# Mutating a minibinder against RNA polymerase subunit F

A helical tyrosine, flanked by aliphatic side chains and lysines, marks this site on DNA-directed RNA polymerase subunit F from the DPANN group. The binder is a helical protein of 90 residues. Nothing here was tested at the bench: structures and binding effects alike are computed.

Target sequence: MTIHTKQFLTLAEVKEIVDKMEDGEKNEEIKSYLKKFTKLSKKDAAKLKEELTALNNVKVREENIIKLVDIVPKDAEDVNKIFVDTSLTEEETNAILEITKKY

Starting binder: SKESGEEEKEITDYLGLAIEALAVFSVDDVQNIIKRGVVDERFRERAKEAAKLFKAILELEEFRKFLSPEMIEKLKNAIAEVERRFGKNQ

Initially, the binder's first helix lies along target L9, V14, I17 and M21, while its second covers target I30, Y33 and F37. Each candidate adds mutations to the working design, the best binder so far, and is compared with it.

## A18I, E49D, F63Q

This candidate ranks far lower. No reliable pose emerges, so only the old contacts offer clues. Binder A18 sat against target V14 and I17, E49 paired with target K36, and F63 covered target M21 and I30. Crowding, shorter reach or lost hydrophobic cover could each contribute.

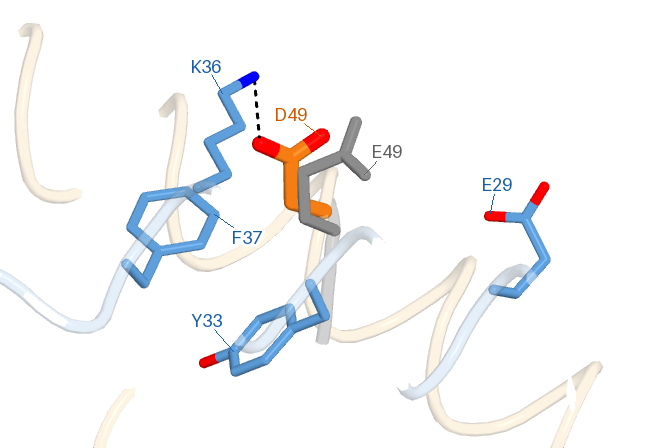
Binder E49D near target E29, Y33, K36 and F37, with the old side chain gray, the new one orange and target residues blue. Each close-up shows one of several predicted models, with close polar atoms joined by dashes; the text counts only contacts that most of the models share.

## R46M, A50E, K52Q, A56E

Predicted binding is much weaker. Binder M46 keeps target F37 and adds I71, and E50 hydrogen-bonds to target Y33. However, Q52 loses a marginal contact with target E29, and E56 puts a like charge beside that glutamate. Repulsion may outweigh the gains.

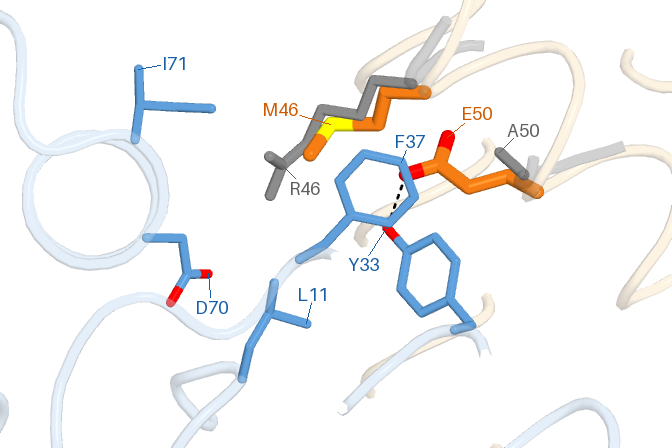
Binder R46M and A50E near target Y33, F37 and I71.

## R46F, E49I, L60K

The candidate falls far down the ranking. Binder F46 adds packing on target Y33, but I49 gives up the salt bridge to target K36, and K60 places a positive charge against target K26. Both electrostatic changes are plausible costs.

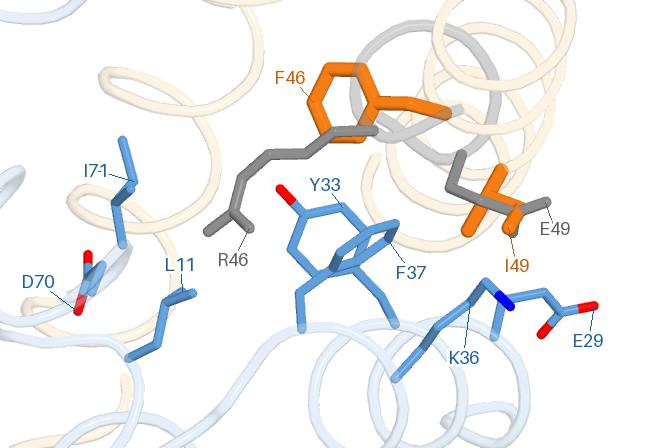
Binder E49I and R46F near target Y33, K36 and F37.

## Y14A, A21S, N32Q

The ranking is essentially unchanged, and the starting binder remains the working design. Binder A14 still touches target I17, suggesting the ring is dispensable. S21 adds a hydrogen bond to the backbone of target L9, and Q32 retains target V84.

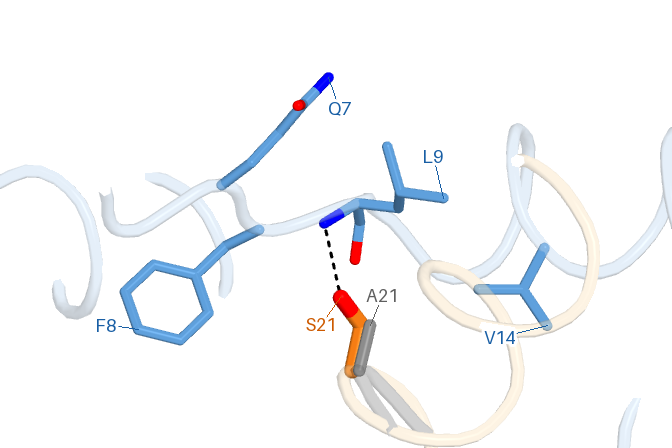
Binder A21S near target Q7, F8, L9 and V14.

## A18L, N32S, R46I

This combination is predicted to bind far more weakly. Binder L18 trades target I17 for V18 and I30, while F63 loses target M21, hinting that the larger side chain disturbs the fit. S32 only grazes target V84, and I46 keeps target F37.

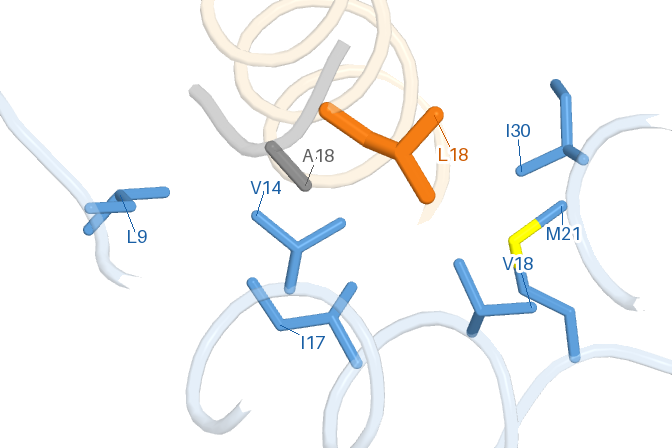
Binder A18L among target V14, I17, V18 and I30.

## N32Q, R36E, F43A

This candidate ranks higher and becomes the working design. Binder position 36 exchanges a hydrogen bond to the target N80 backbone for a salt bridge with target K81, which Q32 now brushes. A43 gives up packing on target I71 and K81. The pose shifts, bringing binder L22 onto target L34 and F25 onto target L11. Better charge pairing and reseating may both help.

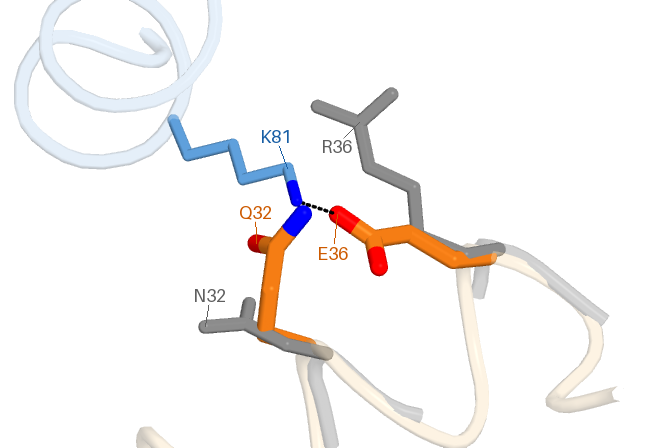
Binder R36E and N32Q near target K81, with the old binder laid onto the new pose.

## L17A, I19T, V24R, S26A

The model predicts tighter binding, and these mutations are also carried forward. Binder A17 now packs against target L9, and A56 and I57 gain target I30. Yet T19 has no steady contact, A26 barely reaches target Y33, and R24 trades packing for a like charge near target K6. Smaller side chains may let the helices settle, though no mutation is isolated.

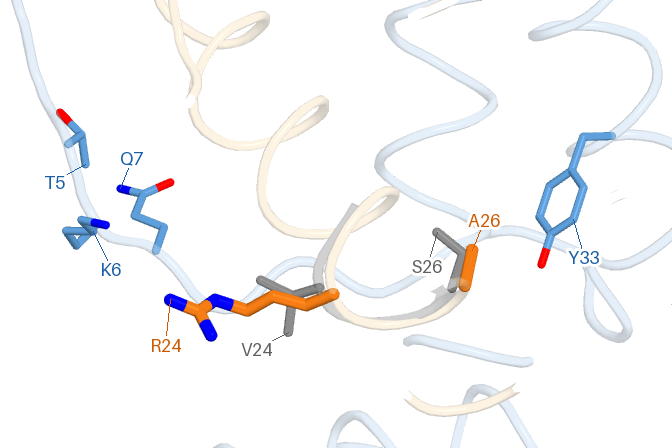
Binder V24R and S26A near target T5, K6, Q7 and Y33.

## A21S, D29A, V38L

The candidate ranks about level and is set aside. Binder S21 again hydrogen-bonds to the target L9 backbone without evident benefit. Binder positions 29 and 38 make no steady target contact before or after.

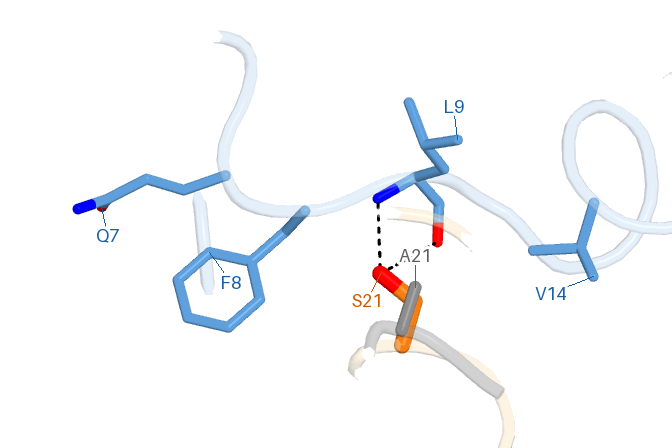
Binder A21S beside target F8 and L9.

## D13L, A17G, F63K

A much lower rank results, and the pose differs. Binder G17 loses target L9, and L13 only skims target K6. K63 abandons target M21 and I30 for E29, plausibly because a charged side chain suits that hydrophobic patch poorly.

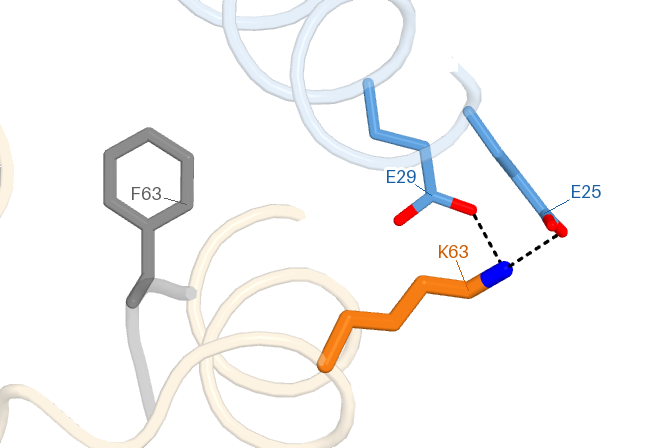
Binder F63K near target E25 and E29, with the old binder laid onto the new pose.

## A21S, V39E, R46D

Predicted binding barely moves, so the working design stands. Binder S21 repeats its bond to the target L9 backbone, and E39 remains off the interface. D46 still packs on target F37, so arginine appears unnecessary there.

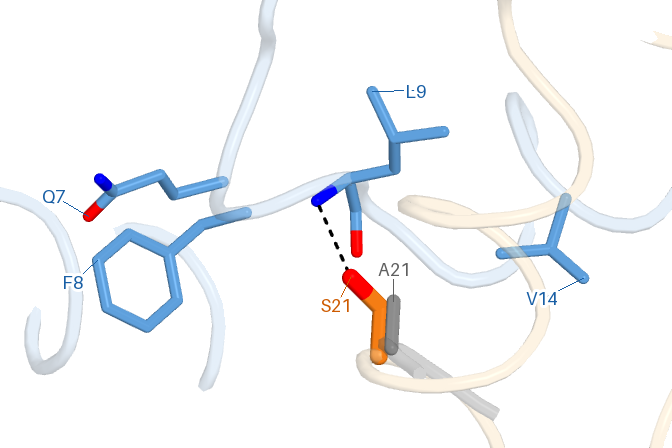
Binder A21S near target Q7, L9 and V14.

## Y14W, A26Y, A56E

This candidate ranks far lower and docks differently. Binder W14 leaves target I17 for L9, V14 and a hydrogen bond to the Q7 backbone. Y26 is displaced from target Y33, and E56 moves from target I30 to F37. The original arrangement may lack room for these larger side chains.

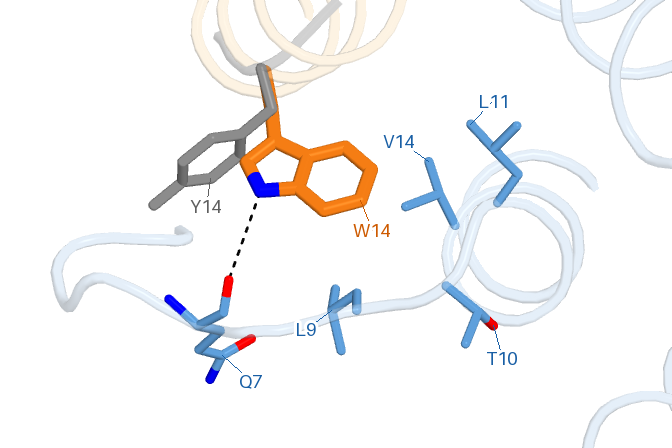
Binder Y14W near target Q7, L9 and V14, with the old binder laid onto the new pose.

## D29A, R46D, K52R

The rank holds steady, and nothing is adopted. Binder D46 keeps target F37 and forms a salt bridge with K36, R52 forms another with target E29, and A29 stays out of contact. These exposed ion pairs may gain little over contact with water.

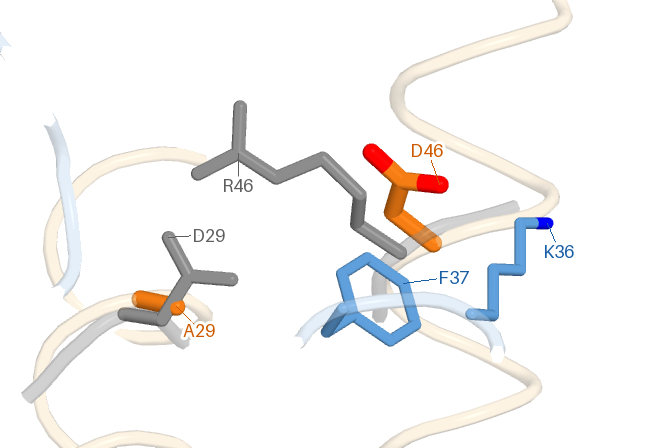
Binder R46D and D29A, with target K36 and F37.

## L22E, R46V, A56D

Binding is predicted to be much weaker. No dependable pose is found. Previously, binder L22 packed on target Y33 and L34, R46 on target F37, and A56 on target I30. Burying carboxylates at 22 and 56 is a likely penalty.

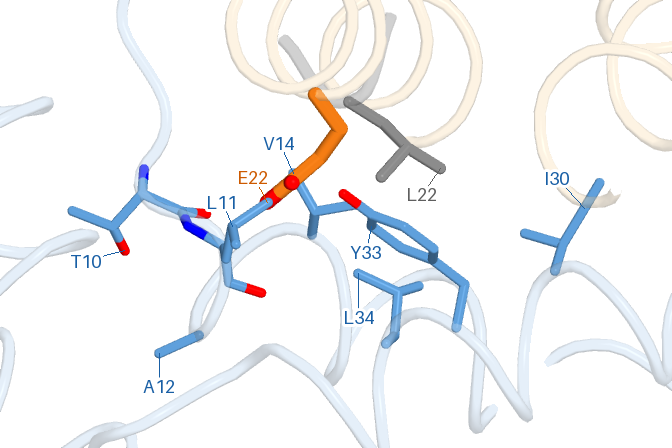
Binder L22E near target Y33 and L34, with the variant laid onto the earlier design's pose.

## Y14A, E20R, F63L

The candidate ranks alongside the working design, which is retained. Binder A14 keeps target I17, and R20 merely brushes target T5. L63 loses target I30 but holds M21, suggesting that a smaller hydrophobic residue suffices.

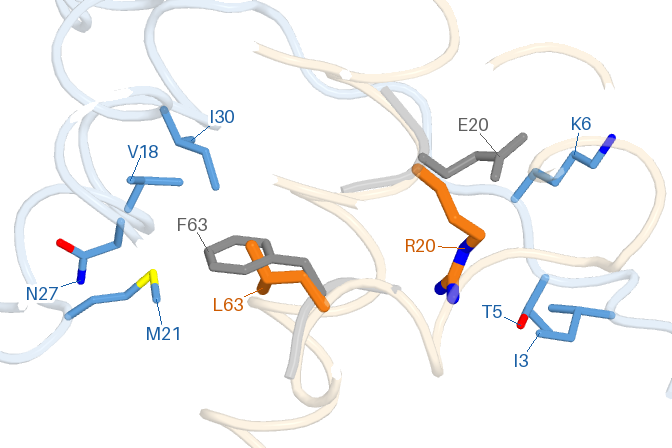
Binder F63L and E20R near target T5, M21 and I30.

## I11F, A17H, A50Y

The ranking drops steeply. Binder F11 extends from target K20 to I17 and M21, H17 adds target Q7, and Y50 hydrogen-bonds to target Y33. Meanwhile, binder L22, F25 and R46 lose target L34, Y33 and F37, respectively. The added bulk may wedge the surfaces apart.

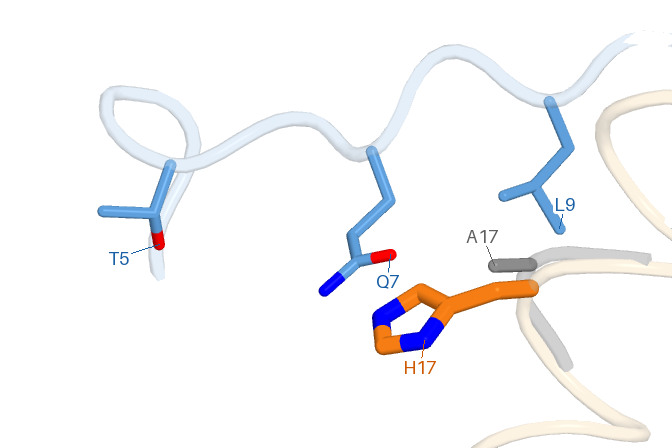
Binder A17H near target T5, Q7 and L9.

## Y14F, A18I, L22N, L53F

Far weaker binding is predicted. The pose is too uncertain to interpret. Binder positions 14 and 18 had contacted target I17, and 22 and 53 target Y33. Enlarging A18 and making L22 polar both echo earlier losses, but their effects cannot be separated.

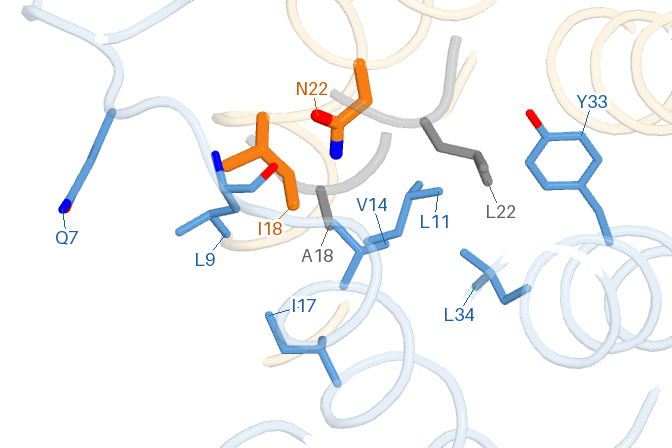
Binder A18I and L22N near target V14, I17, Y33 and L34.

## E7Q, D13W, F25Y, L53M

This set ranks much lower. Binder Y25 keeps target L11 and D70 but loses Y33, perhaps because its hydroxyl fits poorly. Q7 of the binder loses a faint contact with target K20, W13 gains target H4, and M53 retains target I30 and Y33. These modest changes do not clearly explain the drop.

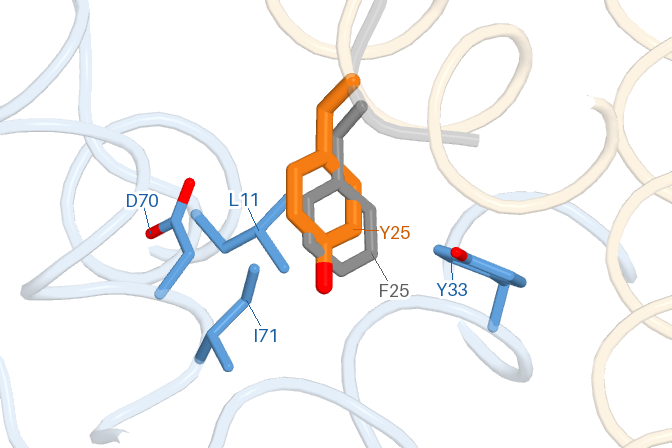
Binder F25Y among target L11, Y33, D70 and I71.

## D28N, K52R, L60N, E62K

No appreciable change in rank follows, and the working design stays. Binder N28 loses the salt bridge to target K67, while N60 gains a hydrogen bond to the target K26 backbone. R52 still packs on target E29, and K62 barely meets target M21. These edge positions seem tolerant.

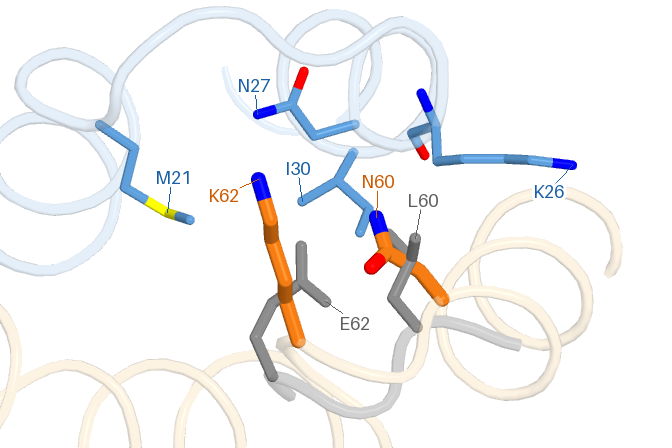
Binder L60N and E62K near target M21, K26 and N27.

## The resulting design

The best design carries L17A, I19T, V24R, S26A, N32Q, R36E and F43A. It ranks far higher than the start, and its interface is predicted with confidence.

Final binder: SKESGEEEKEITDYLGAATEALARFAVDDVQQIIKEGVVDERARERAKEAAKLFKAILELEEFRKFLSPEMIEKLKNAIAEVERRFGKNQ

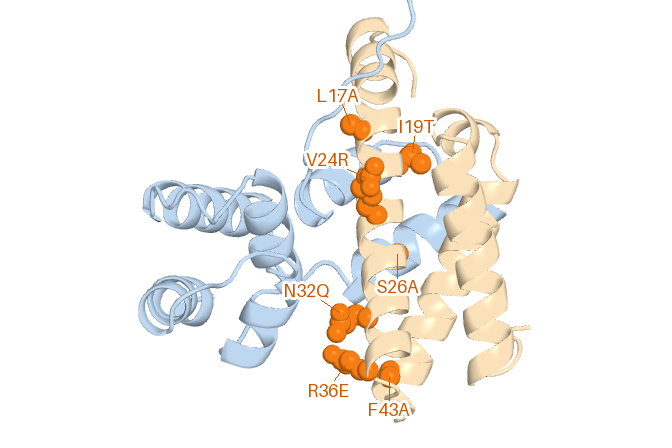
The final complex, with the target pale blue, the binder pale orange and side chains that differ from the start as orange spheres.

## What the target wants

The predictions favor a close-fitting hydrophobic core, although mutations always came in groups and individual roles are inferred. Binder L22, F25 and L53 surround target Y33, with I57 on target I30 and phenylalanine or leucine at 63 on target M21. Alanine appears best suited to binder positions 17, 18, 50 and 56, facing target L9, V14 and I17, Y33, and I30, respectively.

At the rim, the predictions favor glutamates at binder positions 36 and 49, paired with target K81 and K36. Position 14 accepts alanine, 21 serine and 46 aspartate, but extra hydrogen bonds and salt bridges do not reliably raise the rank. The changes to avoid are those that recur in low-ranking candidates: bulk at binder 18 or 50, acids at 56, polar residues at 22 or 63, and replacement of E49.